Student: The target is acyl carrier protein from Hyphomicrobiales: MNDVPTVTLDAVREWMIGYVSSTLEIPREVAAPDATFDTYGLDSAEGVIMAGVIEEEFGIEIDPAVFFEDPTINGVAAVVVRLRREQTGG

The starting nanobody, numbered sequentially along its chain, is: EVQLVESGGGLVQPGGSLRLSCAASGVTFSAIIMGWFRQAPGKGREFVATHKYIRGRDRTNYADSVKGRFTISRDNAGNSVYLQMNSLRAEDTAVYYCLFARLPGSPYSPGDAYWGQGTQVTVSS

The predicted pose of the binder on its target:
Amino acid sequence: MNDVPTVTLDAVREWMIGYVSSTLEIPREVAAPDATFDTYGLDSAEGVIMAGVIEEEFGIEIDPAVFFEDPTINGVAAVVVRLRREQTGG
Amino acid sequence: EVQLVESGGGLVQPGGSLRLSCAASGVTFSAIIMGWFRQAPGKGREFVATHKYIRGRDRTNYADSVKGRFTISRDNAGNSVYLQMNSLRAEDTAVYYCLFARLPGSPYSPGDAYWGQGTQVTVSS
Repeated sequence: MNDVPTVTLDAVREWMIGYVSSTLEIPREVAAPDATFDTYGLDSAEGVIMAGVIEEEFGIEIDPAVFFEDPTINGVAAVVVRLRREQTGG
Repeated sequence: EVQLVESGGGLVQPGGSLRLSCAASGVTFSAIIMGWFRQAPGKGREFVATHKYIRGRDRTNYADSVKGRFTISRDNAGNSVYLQMNSLRAEDTAVYYCLFARLPGSPYSPGDAYWGQGTQVTVSS
């Protein structure tokens, strides 16, 4: 039985909302999970950095291309949950 | 103080090859993300490739549109990053920008990121 904590979609979404709101200094409600990243000013470099932060936070390897193919908190969070399950069993 | 200089762009026929270089100065990076993006006229910057060195592991990632044709690499000191572009196509025409990014010390702090000025790649008969 693996000892890896389970990561839920809601937990990842909340983490990302907190990350974006804090990093960009915008209200949490402006970082709407359905809005594209450019809508509230997350640029390409910030996306690449966030991908790296996500890898450390959730213990996964994630392709930064995800941030440009499905560029919303919801889209990325779904990928994070899938990768966590595939790569770590959680 | 931090400067990134891209080179190696040019005009090339379809099916040809180019090698882009990006040299960093004014910075020492030990645990970073290095990458290439491109921007065609009228479009946003598109992810091309990244190289990450984290916890003693090297990882590369590529946009689907360039997989198998492009290879990202870096020198041992990590001050330069390269993009070998083979089997070039007209749709690869763009200004190519290198990115050096350092992860933040805490997850809710901004990281550091630097862009080069870009190098033009034109693929045309």

Tutor: All structures and effects on binding here are a model's predictions, with no assay behind them.

Student: The first variant is D112G, in the binder's CDR3, where Asp112 grazes the target's Ile49. What happens?

Tutor: It is less likely to bind, by the model, which cannot place it reliably. So faint a contact hardly explains that; glycine may loosen the loop. The starting design remains the template, the best so far, on which each variant is built.

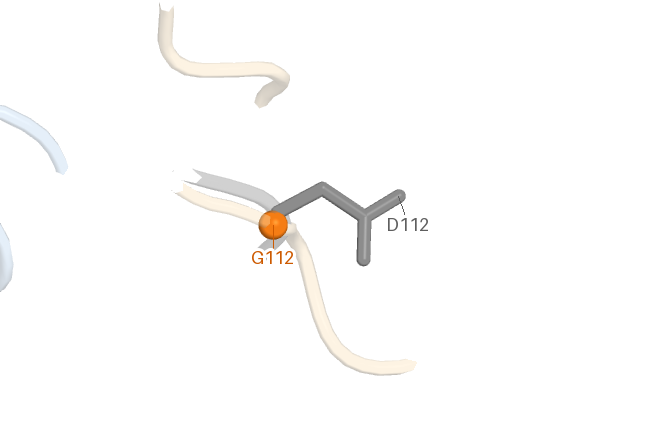
D112G, with no target residue near enough to draw; close-ups show old side chains gray, new ones orange and target residues blue. The close-ups each come from a single predicted structure, whose polar contacts are dashed; the text follows the consensus of the predictions, so the two can differ.

Student: What about R57L? In CDR2, Arg57 forms a salt bridge with the target's Glu61.

Tutor: Predicted binding is weaker, and the pose becomes uncertain. Leucine cannot pair with a carboxylate, which probably accounts for the loss.

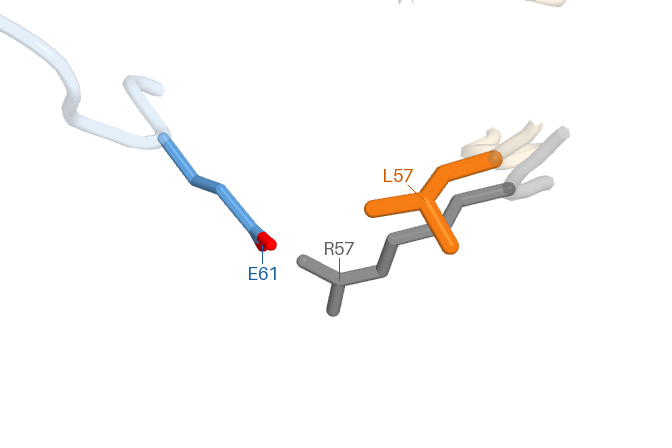
R57L beside the target's Glu61.

Student: Next come R59Y, L99Y, Y108L and P110Y together. CDR2's Arg59 pairs with the target's Glu55 and Glu61. In CDR3, Leu99 meets Val48, Pro110 brushes Thr23, and Tyr108 lies against Trp15, Gly18, Tyr19 and Ser22, with a backbone hydrogen bond to Ser22.

Tutor: This variant is far less likely to bind, by the model, and has no dependable pose. Lost charge pairing or crowding by the new tyrosines could be responsible.

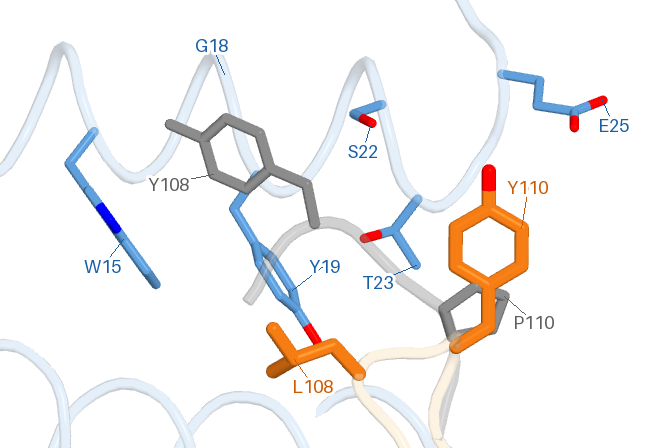
Y108L and P110Y laid onto the template's pose, near the target's Trp15, Tyr19, Ser22 and Thr23.

Student: And R59F with G111I, D112W and A113W? Besides Arg59, these replace CDR3 residues that skim the target's Ile49, with Ala113 also near Ala45.

Tutor: Much weaker binding is predicted, again without a trustworthy placement. The bulky side chains may not fit, and phenylalanine cannot form salt bridges, but these effects are inseparable here.

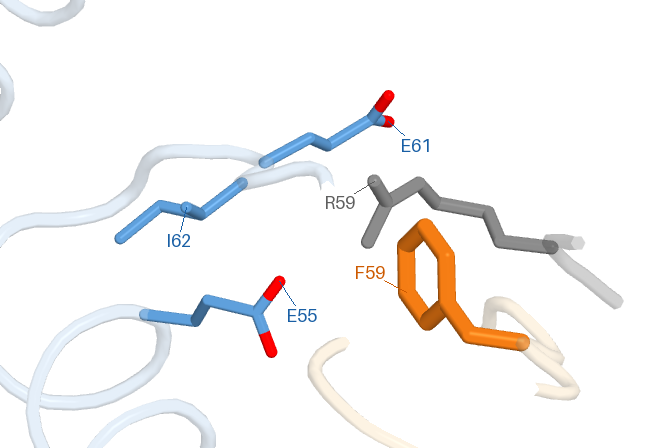
R59F near the target's Glu55, Glu61 and Ile62.

Student: How does A101P fare? CDR3's Ala101 rests against the target's Ile49.

Tutor: The model finds it far less likely to bind and settles on no clear pose. Proline restricts the backbone and removes an amide hydrogen, so it may distort the base of the loop.

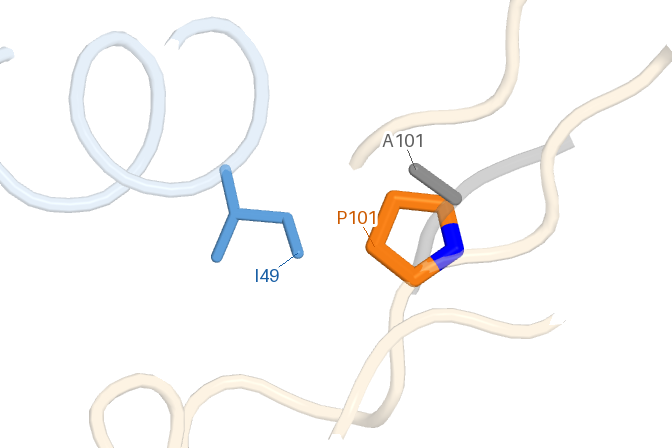
A101P beside the target's Ile49.

Student: Leu103, also in CDR3, covers the target's Ile49 and Gly52. What does L103M do?

Tutor: It is predicted to bind more weakly, with its position uncertain. Methionine is hydrophobic too, but its flexible, unbranched chain may fit this helix surface less snugly.

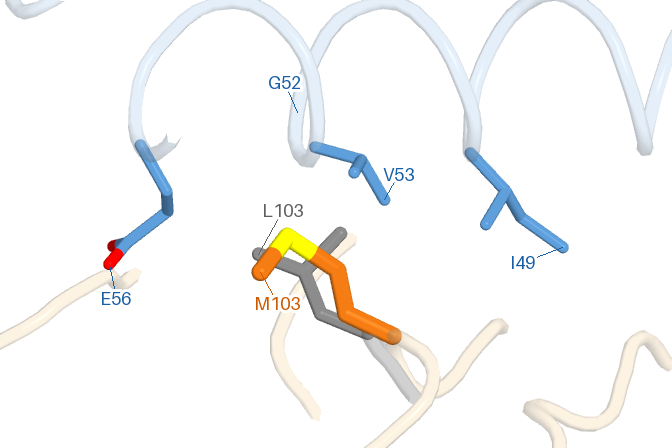
L103M near the target's Ile49, Gly52, Val53 and Glu56.

Student: And L103V, at the same spot?

Tutor: Predicted binding weakens. Val103 touches the target's Gly52 and Val53 instead of Ile49 and Gly52. Elsewhere, the binder's Arg59 loses its bridge to Glu55, Phe47 leaves Pro64, and Trp115 leaves Ser44. The shorter side chain may change how the whole binder sits.

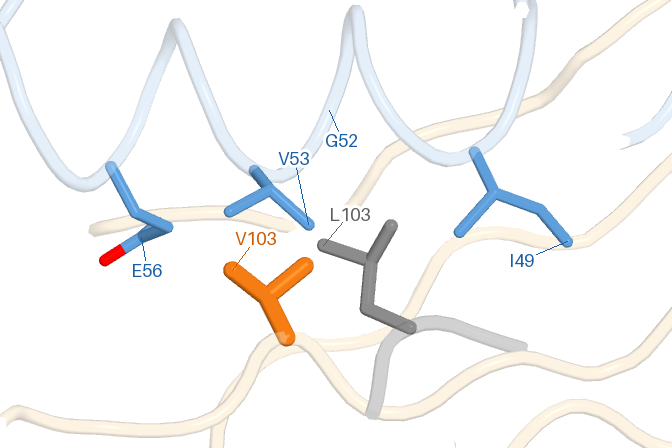
L103V near the target's Ile49, Gly52, Val53 and Glu56.

Student: Now D58Y, S106G, G111A and A113V. CDR2's Asp58 and CDR3's Ser106 make no lasting target contact, while Gly111 and Ala113 lie at the edge of the target's Ile49.

Tutor: This one is predicted to bind more tightly, and becomes the template. Val113 sits against Ile49, Ala111 only brushes it, and Tyr58 and Gly106 stay clear. The framework shifts too: Phe37 trades the target's Phe68 for Ala45, Phe47 trades Ala65 for Val48, and Arg45 gains a backbone hydrogen bond to Ser44. Leu99 leaves Val48. Better hydrophobic cover of Ile49 is a plausible reason, though no mutation can be credited alone.

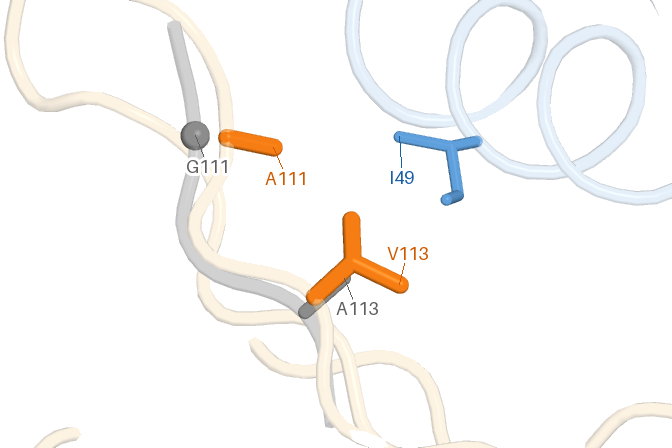
A113V and G111A by the target's Ile49, with the old binder laid onto the new pose.

Student: What of I54V, R55Q, R59N and Y108E? CDR2's Ile54 contacts the target's Gly52, Glu55 and Glu56, and Arg55 lies along Glu56 and Gly59. Arg59 bridges to Glu55 and Glu61, and Tyr108 now just grazes Ser22.

Tutor: The variant is far less likely to bind, by the model. Val54 loses Gly52, Gln55 loses Glu56, Asn59 touches Glu61 without a salt bridge, and Glu108 has no stable partner. Removing positive charge and adding negative charge probably suits this acidic surface poorly.

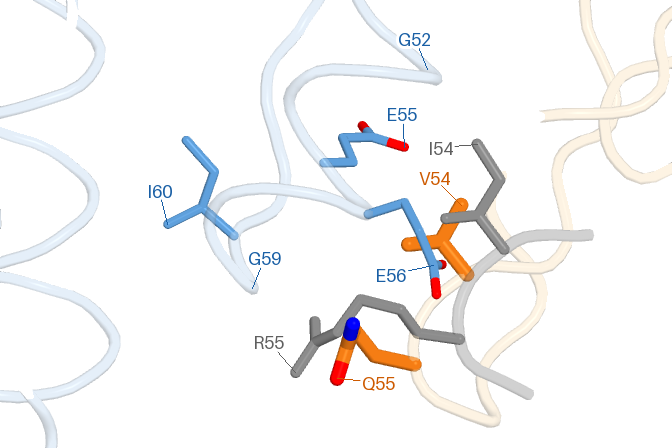
I54V and R55Q near the target's Gly52, Glu55, Glu56 and Gly59.

Student: Then K52R. CDR2's Lys52 pairs with the target's Glu55 and hydrogen-bonds to the backbone of Ile62.

Tutor: Predicted binding is about the same, so the template stays. Arg52 keeps the salt bridge, gives up the hydrogen bond and meets Pro64, which the binder's Phe47 leaves. Pro104 and Tyr108 settle against the target's Val53 and Ser22. The charge is preserved, and the other changes may cancel.

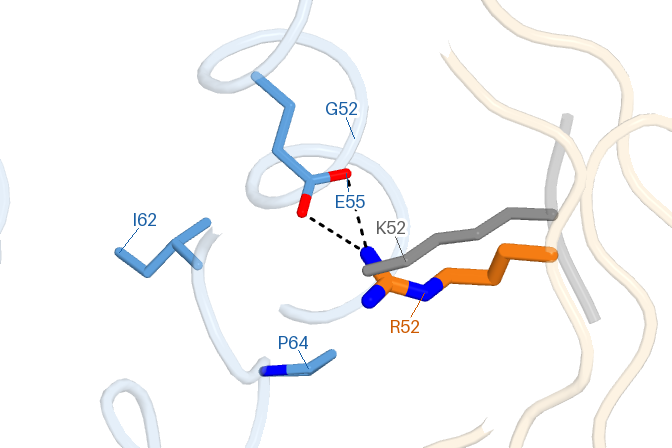
K52R among the target's Gly52, Glu55, Ile62 and Pro64.

Student: In CDR1, Ala31 is only just within reach of the target's Glu56. What does A31S give?

Tutor: Tighter predicted binding, making this the new template. Ser31 hydrogen-bonds to Glu56, and the binder's Pro104 gains contact with Val53. The hydroxyl likely gives that carboxylate a partner while adding little bulk.

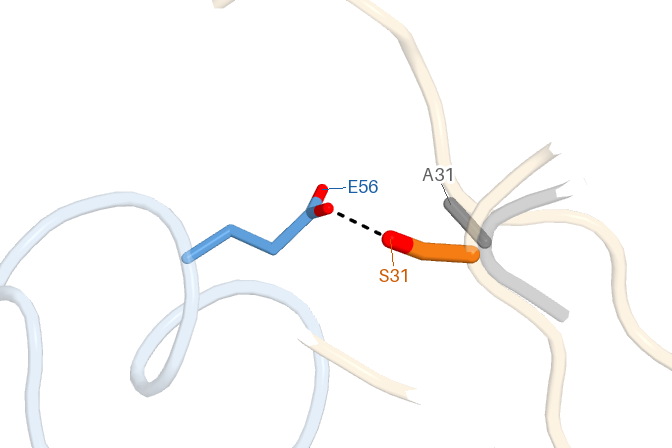
A31S beside the target's Glu56.

Student: What about I54R? In this template, Ile54 lies over the target's Gly52 and Glu55.

Tutor: By the model, it is less likely to bind. Arg54 forms a salt bridge with Glu56, as does Lys52, but Ser31 and Arg55 lose their contacts with that glutamate. Lys52 also moves its backbone hydrogen bond from Ile62 to Gly52. The added charge seems to displace useful interactions.

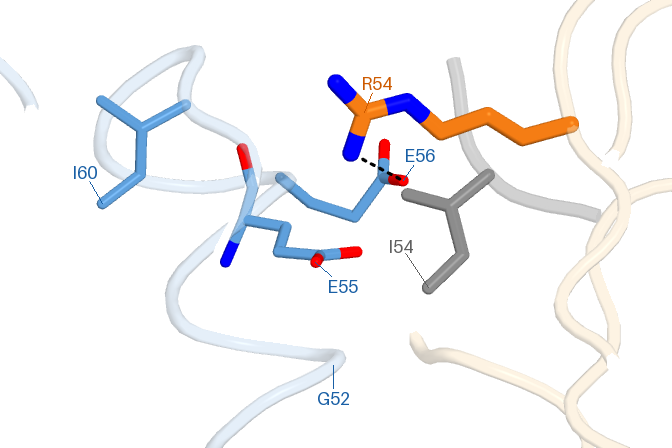
I54R near the target's Gly52, Glu55, Glu56 and Ile60.

Student: And V113P, where the binder's valine leans on the target's Ile49?

Tutor: Binding is predicted to be weaker. Pro113 still meets Ile49, joined by the binder's Ile33 and Leu99, and Arg55 gains a hydrogen bond to Glu56's backbone. However, Lys52 loses its bond to Ile62. That loss or backbone strain may outweigh the gains.

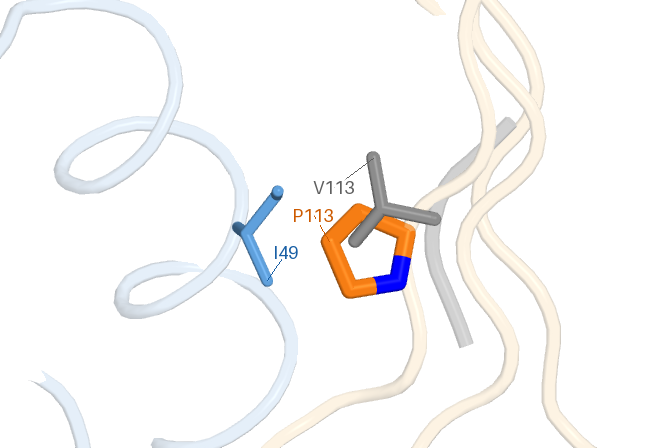
V113P beside the target's Ile49.

Student: R57K changes the arginine paired with the target's Glu61. How does it compare?

Tutor: The model sees essentially no difference, and the template keeps arginine. Lys57 retains the salt bridge. Taken with the leucine result, this suggests that positive charge is what counts here.

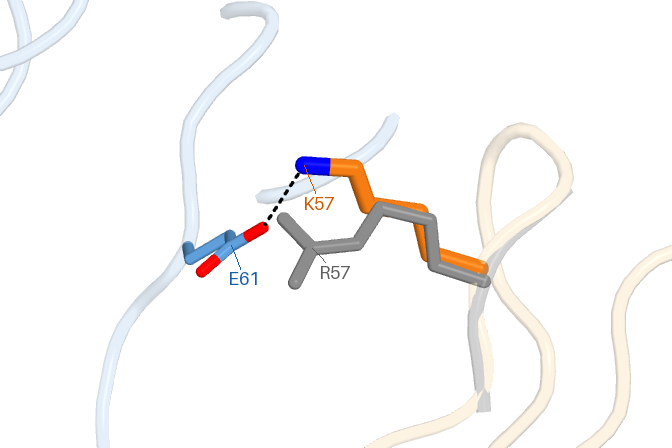
R57K beside the target's Glu61.

Student: Next are K52L, R55N, R59V and L103P. Lys52 engages the target's Glu55 and Ile62, Arg55 meets Glu56 and Gly59, Arg59 pairs with Glu55 and Glu61, and Leu103 covers Gly52, Val53 and Glu56.

Tutor: Predicted binding falls sharply, and no reliable pose emerges. Stripping positive charge from CDR2 while putting proline into CDR3 could harm both regions, in unknown shares.

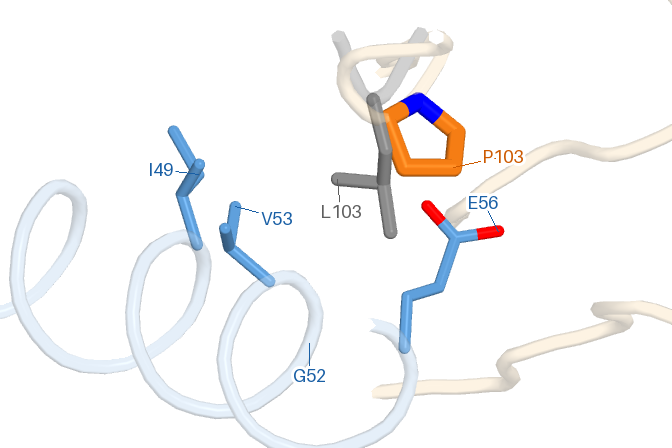
L103P laid onto the template's pose, near the target's Ile49, Gly52, Val53 and Glu56.

Student: CDR3's Pro107 lightly brushes the target's Trp15 and Glu57. What happens with P107L?

Tutor: It is about as likely to bind, by the model, and is not carried forward. Leu107 makes the same glancing contacts, so this position probably contributes little.

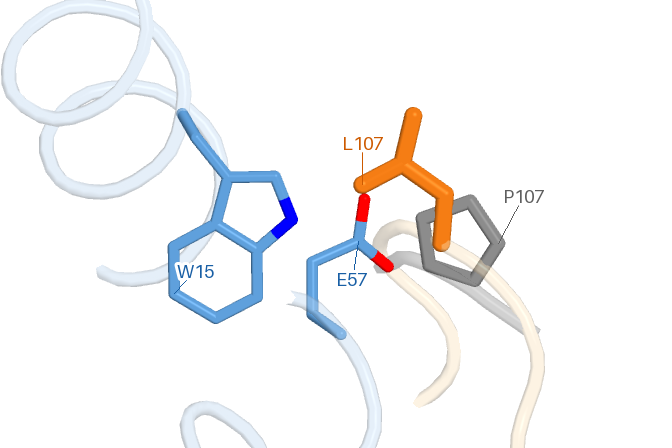
P107L near the target's Trp15 and Glu57.

Student: And I32N? Ile32, in CDR1, has no consistent contact with the target.

Tutor: The variant is predicted to bind more tightly and takes over as the template. Asn32 makes no consistent contact either, so the interface does not explain the gain. An effect on loop shape is only a guess.

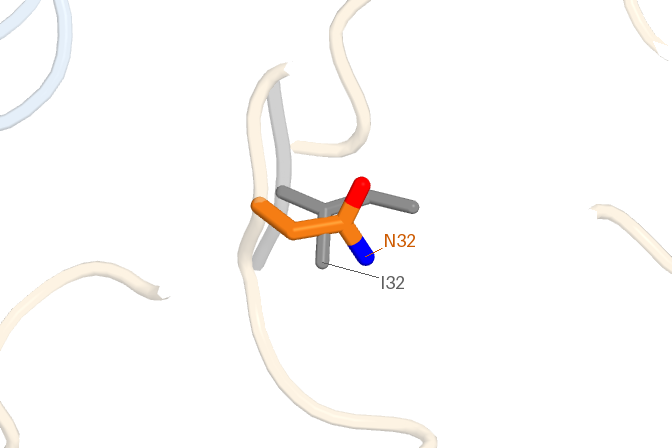
I32N, with no target residue near enough to draw.

Student: How about L103Y, with Leu103 now resting on the target's Gly52 and Val53?

Tutor: The model predicts much weaker binding. Tyr103 keeps those contacts and hydrogen-bonds to Ile49's backbone, and the binder's Arg45, Leu99 and Tyr108 gain Asp43, Ile49 and Trp15, respectively. Yet Pro104 leaves Val53, and Lys52 loses its bond to Ile62. The ring may be too large for the binder to sit as before.

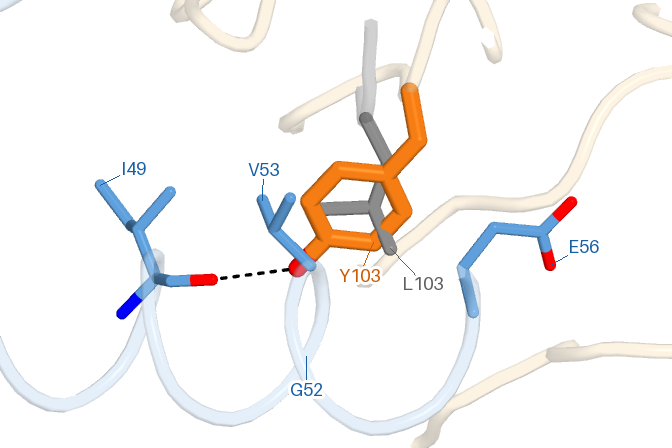
L103Y near the target's Ile49, Gly52, Val53 and Glu56.

Student: What about T50A, R59N, L103S and Y108L? CDR2's Thr50 skims the target's Val48, and Tyr108 skims Ser22. Arg59 pairs with Glu55 and Glu61, and Leu103 covers Gly52 and Val53.

Tutor: It is far less likely to bind, by the model. Ala50 loses touch, and Asn59 and Ser103 keep only faint contacts. Leu108 reaches the target's Gly18 and Arg55 bonds to Glu56's backbone, but these probably cannot replace the lost salt bridges and hydrophobic cover.

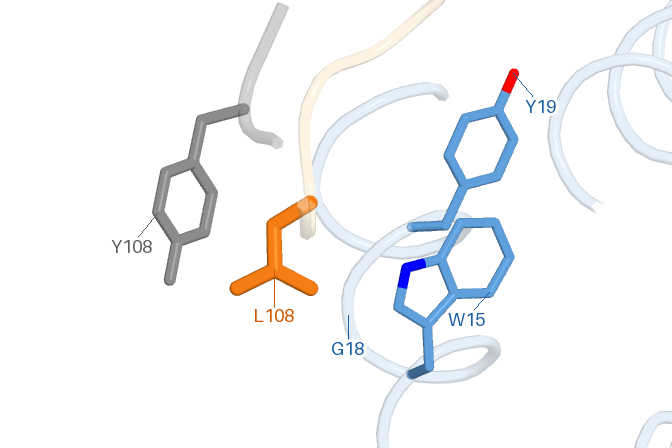
Y108L near the target's Trp15, Gly18 and Tyr19.

Student: Which design is best overall?

Tutor: The template carrying A31S, I32N, D58Y, S106G, G111A and A113V. It is predicted to bind much more tightly than the start, with a confidently modelled interface: EVQLVESGGGLVQPGGSLRLSCAASGVTFSSNIMGWFRQAPGKGREFVATHKYIRGRYRTNYADSVKGRFTISRDNAGNSVYLQMNSLRAEDTAVYYCLFARLPGGPYSPADVYWGQGTQVTVSS

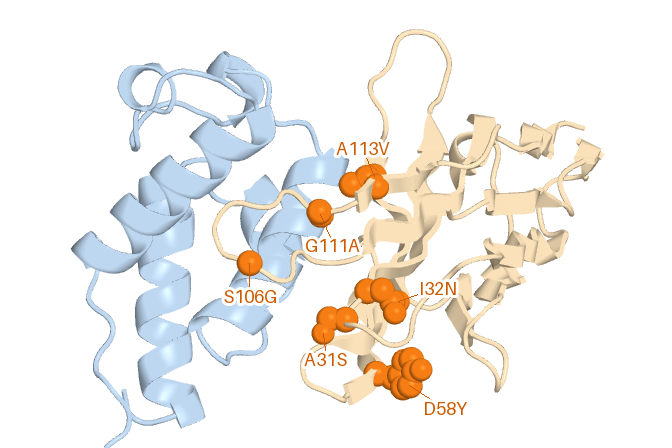
The final complex, with the target pale blue, the binder pale orange and side chains that differ from the start as orange spheres.

Student: So what does this target want from a binder?

Tutor: The predictions favor positive charge facing its Glu55 and Glu61. Lysine or arginine serves at binder positions 52 and 57. Arg59 looks worth keeping, since every variant replacing it fares much worse, though always with other mutations present. The target's Glu56 suits a small hydrogen-bond donor, Ser31, with Ile54 and Arg55 alongside.

They also favor well-fitted hydrophobic side chains over the neighboring helix surface: Ala101 and Val113 at the target's Ile49, and Leu103 and Pro104 around Gly52 and Val53. The framework's Phe37, Phe47 and Trp115 together cover the target's Ala45, Val48, Pro64 and Phe68.

The modelled results argue against neutralizing CDR2's charges, putting arginine at 54, glycine at 112 or proline at 101 or 113, and replacing Leu103, even with another hydrophobic residue. A new contact appears to help only when the existing interface can accommodate it.